Reading a nanobody interface one substitution at a time

A histidine sits on a strand of the target, a Gfo/Idh/MocA family protein from Rhodoferax sp., near two isoleucines and a phenylalanine. Beside this largely nonpolar patch, helices and loops present small residues, acids and several lysines. The binder is a 120-residue nanobody. All structures and binding effects described here come from computation, and none has been measured.

Target sequence: MAIALGIIGAGNIFPAYLRTLKRSRLFRIVGVADAVPAAAQKRAEEFGLPFMTVEQLLASDASIVLNLTPPQAHHTTGLQVLNAGKHFFTEKPLAATFAQGKELVALAKRKKLRIGCAPDTFLGAGA

Starting nanobody: QVQLVESGGGLVQAGGSLRLSCAASGSDFDLYPMGWYRQAPGKQREVVATSYTETTAYYADSVKGRFTISRDNDKNTVDLQMNNLKPEDTADYYCRAKRVVTFALILSYWGQGTQVTVSS

The two are predicted to dock like this:
């Protein structure tokens, strides 16, 4: 009964997050995506995970997306995730500017979705 | 709480067009990604297209360029314009409203379906 988690962002911080996520048993990683598909393919092969395009991941039944993209992509990625109706959790900072972060928070509130900075915002099962 | 009623299915010749419509009842329509799914005989139900906002959508590779999903938040409708239809598009077509509630809870509301048959 694991929580279906999608990951967007397959760069240098990815391995550290994946080691923690694989130990928790709370999450099933349904896919890894990146704006540069080759980066996601490499990490998917390296860690034995499904590769997805960003489009495919947003259309999947993942309930939460973990964003590990560089900060300049946080706003665009957050909008995509929240508009796809999924909870958005991201590496700090929430966005590159205060205005961008304010927009993301307002959208999450409008959509009745949760938004936060990982990993300190994940909870136990059923939360 | 959310009710979905599909219409517009039928028999059409290959190369032809159909427009499917999904009317949603209830409030909060704009909170839900709304989509069209299909199930052909002997196959699993698959996503065809999903509308996230009035301007953003997802399309399965098999329908890109031929199908257009459109959403009207004022009328609470999601339409699927299907052009250049092929026999492999033959399926039952279903409207879905999906909402992620908790980390572990996803609610799905489905219509009853509408049959599309594409003859050669």
């Amino acid at each position: 009964m694991a929580i279906a988690l999608g990951i967007i962002g397959a760069g240098n911080i990815f391995p550290a997050y994946l080691r923690t996520l694989k130990r928790s048993r709370l999450f099933r990683i349904v896919g890894v995506a990146d704006a540069v598909p080759a980066a996601a393919q490499k990490r998917a092969e390296e860690f034995g995970l499904p590769f997805m395009t960003v489009e495919q991941l947003l259309a999947s039944d993942a309930s939460i997306v973990l964003n590990l993209t560089p900060p300049q992509a946080h706003h665009t990625t957050g909008l995509q995730v929240l508009n796809a109706g999924k909870h958005f959790f991201t590496e700090k900072p929430l966005a590159a500017t205060f205005a961008q972060g304010k927009e993301l928070v307002a959208l999450a509130k409008r959509k009745k979705l949760r938004i936060g900075c990982a990993p300190d915002t994940f909870l136990g099962a059923g939360a | 709480q959310v009710q979905l009623v599909e219409s517009g299915g039928g028999l059409v010749q290959a190369g032809g067009s159909l427009r499917l419509s999904c009317a949603a009842s209830g409030s909060d329509f704009d909170l839900y990604p709304m989509g069209w799914y299909r199930q052909a005989p002997g196959k699993q139900r698959e996503v065809v297209a999903t509308s996230y906002t009035e301007t953003t959508a997802y399309y399965a590779d098999s329908v890109k360029g031929r199908f257009t999903i459109s959403r009207d938040n004022d009328k609470n409708t999601v339409d699927l314009q299907m052009n250049n239809l092929k026999p492999e598009d033959t399926a039952d077509y279903y409207c879905r409203a999906k909402r992620v509630v908790t980390f572990a809870l996803i609610l799905s509301y489905w219509g009853q379906g509408t049959q599309v048959t594409v003859s050669s």

Numbering runs sequentially along each chain, without an antibody scheme. Each step is made on, and compared with, the best design so far.

Explain whether the P33M/T53I variant gains or loses affinity for the target compared with the starting design.

Prediction: It loses affinity. In the binder's CDR1, Pro33 lies against the target's Ala84 and Gly85, while methionine reaches only Ala84. In CDR2, Ile53 keeps threonine's contact with the target's Asn83, adds a backbone hydrogen bond to it, and meets Gly85 and Lys111. The binder's Glu54 also gains a salt bridge to that lysine. These additions do not explain the loss, and both substitutions are dropped.

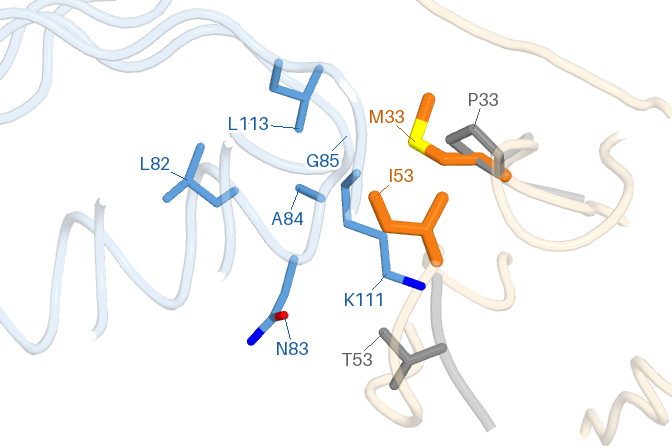
P33M/T53I near the target's Asn83, Ala84, Gly85 and Lys111, with old side chains gray (overlaid on the new pose), new ones orange and target residues blue. Only one of the repeated predictions is pictured each time, with dashes for its possible hydrogen bonds; the text follows the consensus of the predictions, so the two can differ.

Hypothetically, would Y52D make this binder worse at binding the target or better?

Prediction: Much worse, with no reliable docking. The binder's Tyr52, in CDR2, hydrogen-bonds to the backbone of the target's Leu58 and Ala59 and rests on Asn83 and Ala84. Aspartate probably covers too little of this uncharged surface, and its charge is costly to bury. The starting design stays.

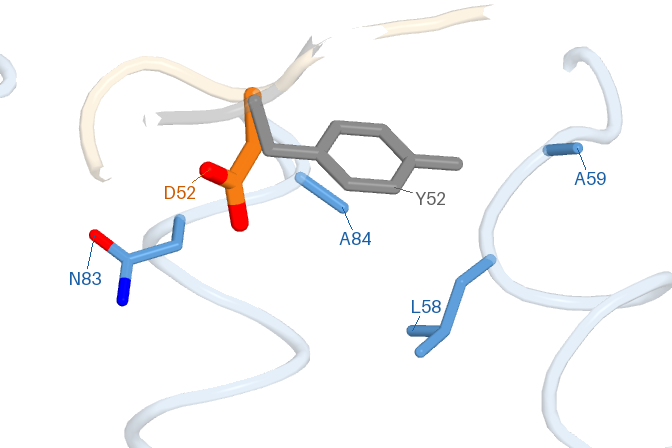
Y52D overlaid on the earlier pose, beside the target's Leu58, Ala59, Asn83 and Ala84.

Would F103Q strengthen how the binder grips the target?

Prediction: No, it weakens the grip greatly, and no dependable complex emerges. The binder's Phe103, in CDR3, nestles among the target's Ile3, Ile64, His87, Phe89 and Arg114, while its backbone hydrogen-bonds to Ser63. Glutamine could still offer that backbone bond, so the likely cause is a polar amide replacing a ring in a greasy pocket. Phe103 is kept.

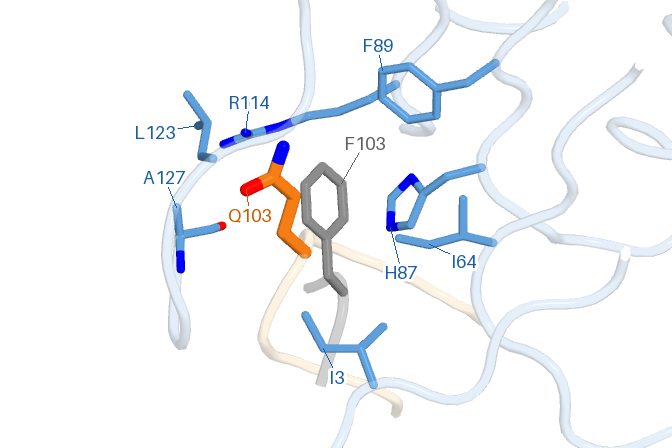
F103Q overlaid on the earlier pose, among the target's Ile3, Ile64, His87, Phe89 and Arg114.

Is this binder improved by I106L?

Prediction: It appears so. The binder's Ile106, in CDR3, touches the target's Ser63, whereas leucine lies against Asp61. The binder's Lys98 also gains a hydrogen bond to the backbone of the target's Ala59. Moving the side-chain branch outward may let CDR3 settle more closely against this loop. I106L is carried forward.

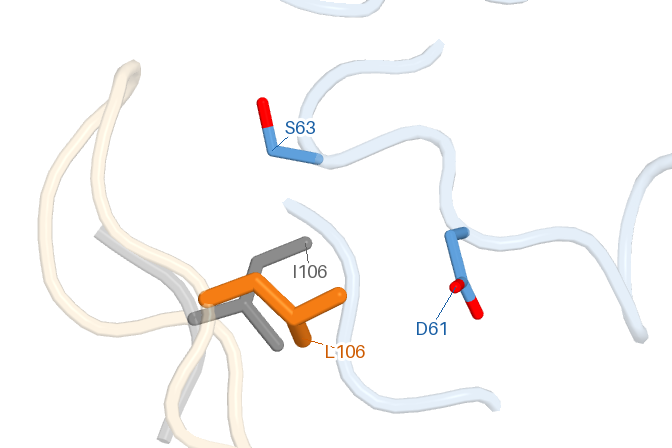
I106L beside the target's Asp61 and Ser63.

Explain whether the P33T/Y52F variant gains or loses affinity compared with the best design so far.

Prediction: It loses a great deal, and its placement becomes uncertain. In the current design, the binder's Pro33 only grazes the target's Ala84 and Gly85, and Tyr52 still bonds to the backbone of Leu58 and Ala59. Phenylalanine lacks the hydroxyl for those bonds, and threonine frees a backbone that proline constrains. Their effects cannot be separated here, and the pair is set aside.

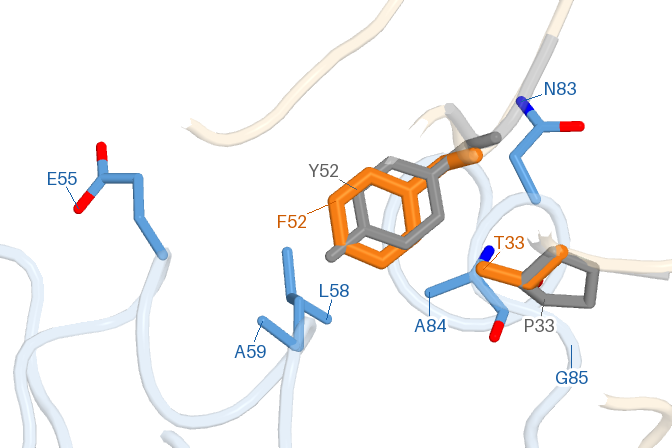
P33T/Y52F overlaid on the earlier pose, near the target's Leu58, Ala59, Ala84 and Gly85.

Hypothetically, would D30S/L31K make binding worse or better?

Prediction: Far worse, with no credible binding pose. In CDR1, the binder's Asp30 makes a backbone hydrogen bond to the target's Lys111, and Leu31 leans on Lys111 and Lys112. Removing an acid and adding a base beside two lysines plausibly brings repulsion, while also giving up a nonpolar contact. Neither substitution is retained.

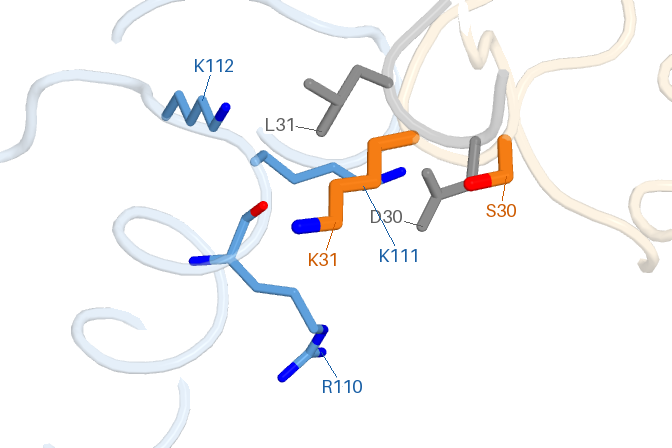
D30S/L31K overlaid on the earlier pose, facing the target's Arg110, Lys111 and Lys112.

Would P33T/T102S strengthen the binder's grip?

Prediction: Yes, it strengthens binding. The binder's Thr33 replaces proline's faint contact with a hydrogen bond to the backbone of the target's Ala84, and Tyr52 gains packing against the target's Leu58. In CDR3, Ser102 only brushes the target's Ser63 and His87, as threonine does. The new bond is an appealing explanation, though the pairing leaves credit unassigned. Both substitutions are carried forward.

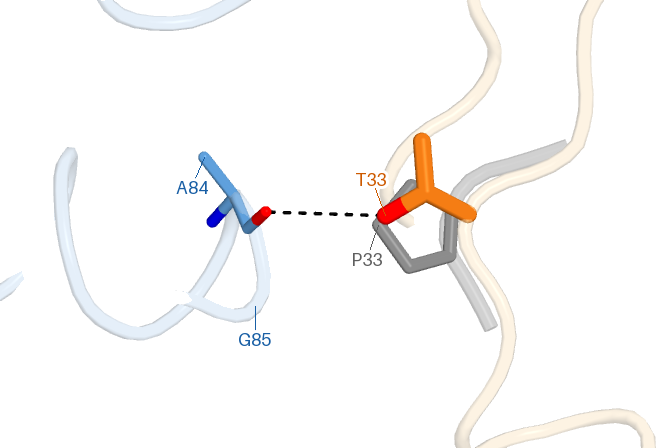
P33T beside the target's Ala84 and Gly85.

Is this binder improved by R99Y/L106I?

Prediction: It appears not; binding worsens sharply and the model finds no firm pose. The binder's Arg99, in CDR3, sits near the target's Lys112, so removing its charge might seem helpful. L106I undoes the earlier gain and replaces the leucine that rests on the target's Asp61. Since the starting design docks with Ile106, the reversal alone seems an incomplete explanation, and Arg99 may help shape its loop. Both substitutions are dropped.

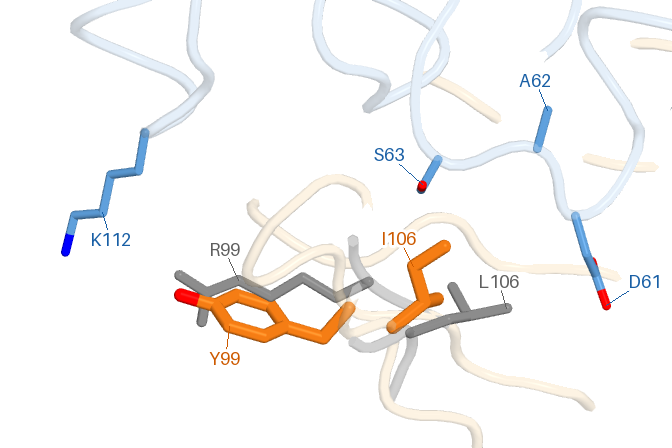
R99Y/L106I overlaid on the earlier pose, near the target's Asp61, Ser63 and Lys112.

Explain whether the Y58E variant gains or loses affinity compared with the best design so far.

Prediction: It loses heavily, leaving no trustworthy pose. The binder's Tyr58, in CDR2, lies on the target's helix at Glu55 and Ala59. Glutamate probably suffers from lacking the broad ring, and may also be repelled by Glu55. Tyr58 stays.

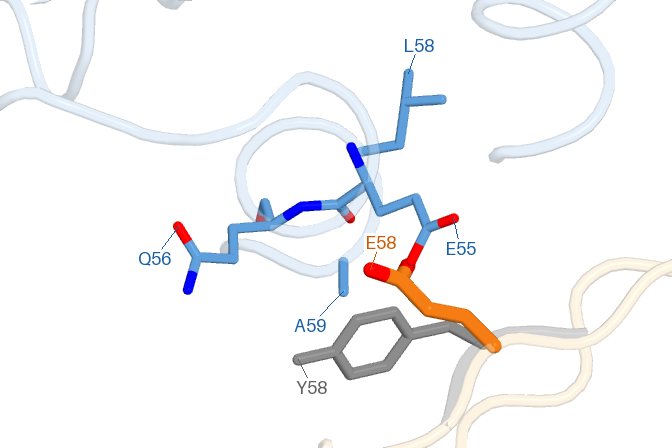
Y58E overlaid on the earlier pose, against the target's Glu55, Gln56 and Ala59.

Hypothetically, would L31A/R99P make binding worse or better?

Prediction: Much worse, again without a convincing complex. Alanine at binder position 31 likely falls short of the target's Lys111 and Lys112, whose hydrocarbon stems suit leucine. Proline at binder position 99 removes a like charge near Lys112 but could distort CDR3. Either might be responsible, and neither is kept.

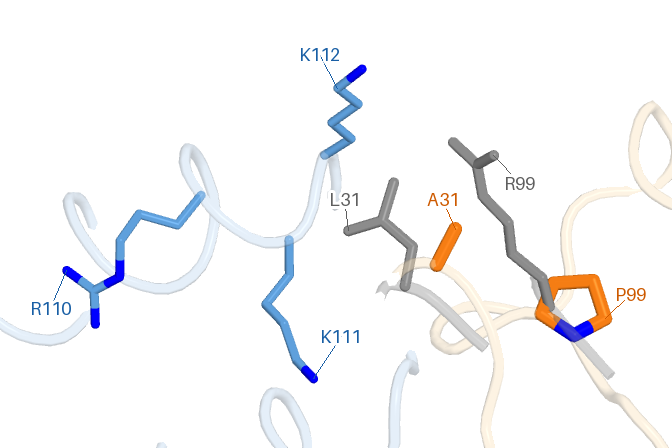
L31A/R99P overlaid on the earlier pose, near the target's Arg110, Lys111 and Lys112.

Would L31F/Y58F strengthen the binder's grip?

Prediction: No, binding stays roughly where it was. The binder's Phe31 rests on the target's Lys111 and Lys112 just as leucine does. Its Phe58 preserves the contacts with the target's Glu55 and Ala59 and adds Gln56. This suggests that position 31 accepts another large nonpolar group and that position 58 can spare its hydroxyl. With no gain, Leu31 and Tyr58 remain.

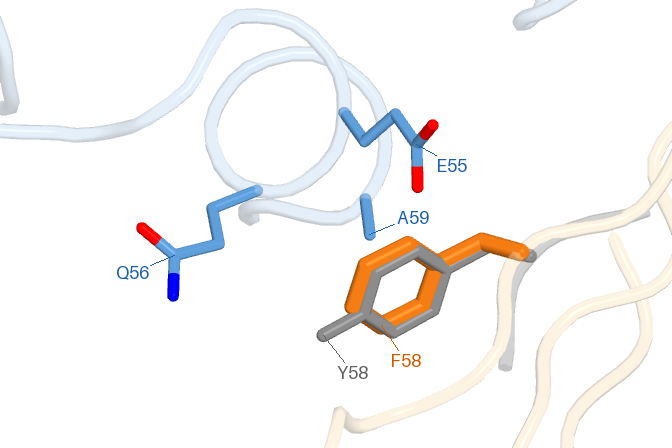
Y58F beside the target's Glu55, Gln56 and Ala59.

Is this binder improved by T50M/Y52F?

Prediction: It appears so. In CDR2, the binder's Thr50 hardly reaches the target's Ala59, but the longer methionine packs against it. The binder's Phe52 gives up tyrosine's hydrogen bonds and covers the target's Leu58, Ala59 and Ala84. Together they seem to form a nonpolar cap over these helix residues. The binder now contains Thr33 and Phe52, the pair that fared so poorly earlier, but with Met50 and Ser102 alongside, so context evidently matters. Both substitutions are carried forward.

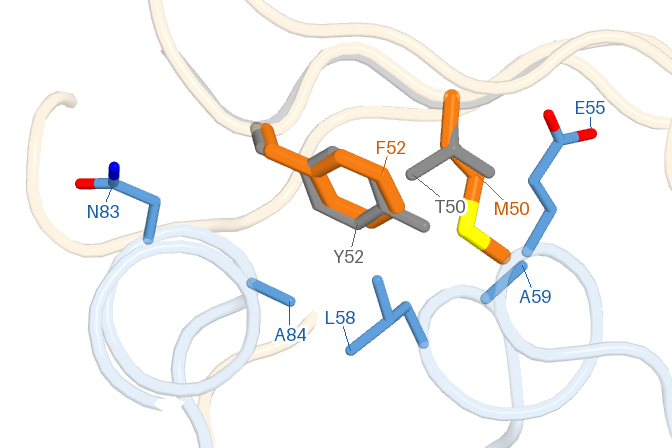
T50M/Y52F near the target's Leu58, Ala59 and Ala84.

Explain whether the Y58R variant gains or loses affinity compared with the best design so far.

Prediction: It loses a large amount, and docking becomes unreliable. The binder's Tyr58 now spans the target's Glu55, Gln56 and Ala59. Arginine might be expected to pair with Glu55, yet it fares poorly, as glutamate does. Since phenylalanine is tolerated, the ring seems to count for more than either charge. Tyr58 is retained.

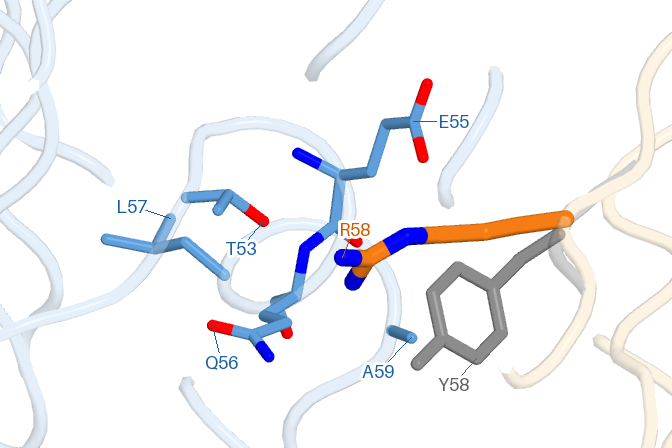
Y58R overlaid on the earlier pose, beside the target's Glu55, Gln56 and Ala59.

Hypothetically, would T53R make binding worse or better?

Prediction: Far worse. The binder's Thr53 sits against the target's Asn83. Arginine loses that contact and brings a positive charge close to the target's Lys111, so lost packing and repulsion probably both contribute. Thr53 stays.

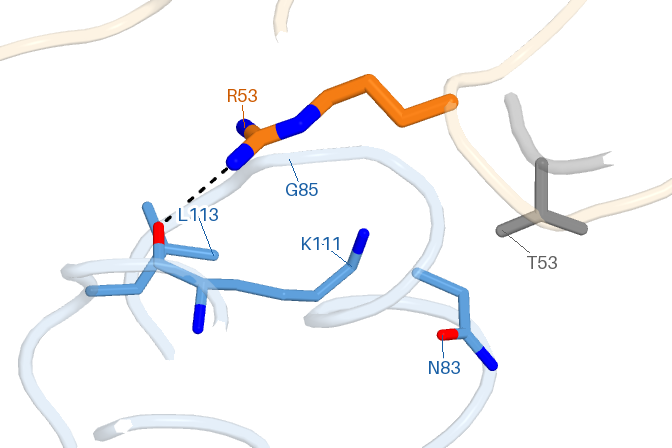
T53R near the target's Asn83, Gly85 and Lys111.

Would Y58S/R96K strengthen the binder's grip?

Prediction: No, it weakens the grip severely. The binder's Ser58 touches only the target's Glu55, losing Gln56 and Ala59. In CDR3, Arg96 forms a salt bridge with the target's Asp61, whereas lysine holds no stable contact, perhaps because it is shorter and lacks arginine's broad charged end. Either loss could matter, and both substitutions are dropped.

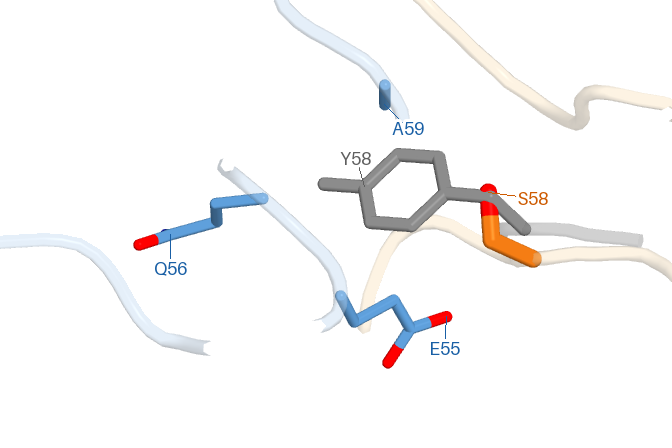
Y58S beside the target's Glu55, Gln56 and Ala59.

Is this binder improved by F52T/T53N?

Prediction: It appears not; binding worsens. The binder's Thr52 keeps contact with the target's Ala84 but loses Leu58 and Ala59, while Asn53 meets the target's Asn83 as threonine does. The missing ring is the likelier cause, though it is not tested alone here. Neither substitution is kept.

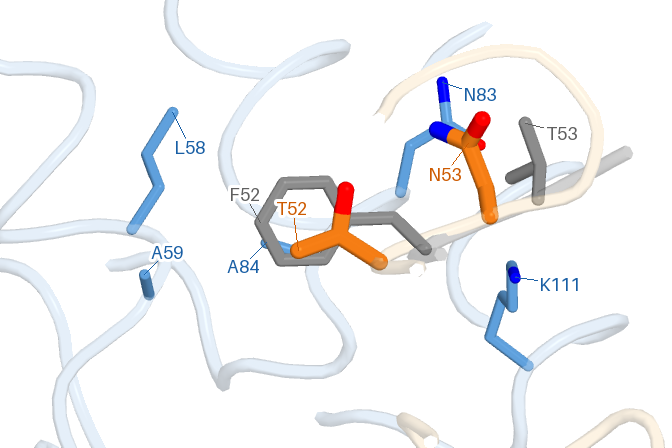
F52T/T53N near the target's Leu58, Ala59, Asn83 and Ala84.

The best design overall carries P33T/T50M/Y52F/T102S/I106L. It is predicted to bind far better than the starting nanobody, and its interface is modelled with confidence.

Final nanobody: QVQLVESGGGLVQAGGSLRLSCAASGSDFDLYTMGWYRQAPGKQREVVAMSFTETTAYYADSVKGRFTISRDNDKNTVDLQMNNLKPEDTADYYCRAKRVVSFALLLSYWGQGTQVTVSS

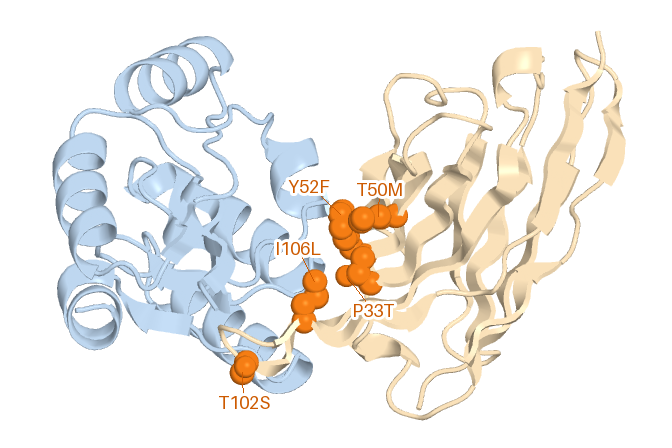
The whole final complex, with the target pale blue, the binder pale orange and side chains that differ from the start as orange spheres.

For this target, the predictions favor aromatic rings at three binder positions: 103 in the pocket by the target's His87, 52 over Leu58, Ala59 and Ala84, and 58 along Glu55 to Ala59. In the binder, Phe52 does well with Met50 beside it, and position 31 suits leucine or phenylalanine against the target's lysine stems. The binder's Thr33 and Thr53 fit the target's Ala84 and Asn83, while Arg96, Lys98 and Leu106 gather around the target's Asp61.

The predictions argue against trading those rings for small, polar or charged side chains, and against adding positive charge near the target's Lys111 and Lys112. They also counsel caution with the binder's Arg99, since both variants that replace it fare poorly, although each carries a second substitution.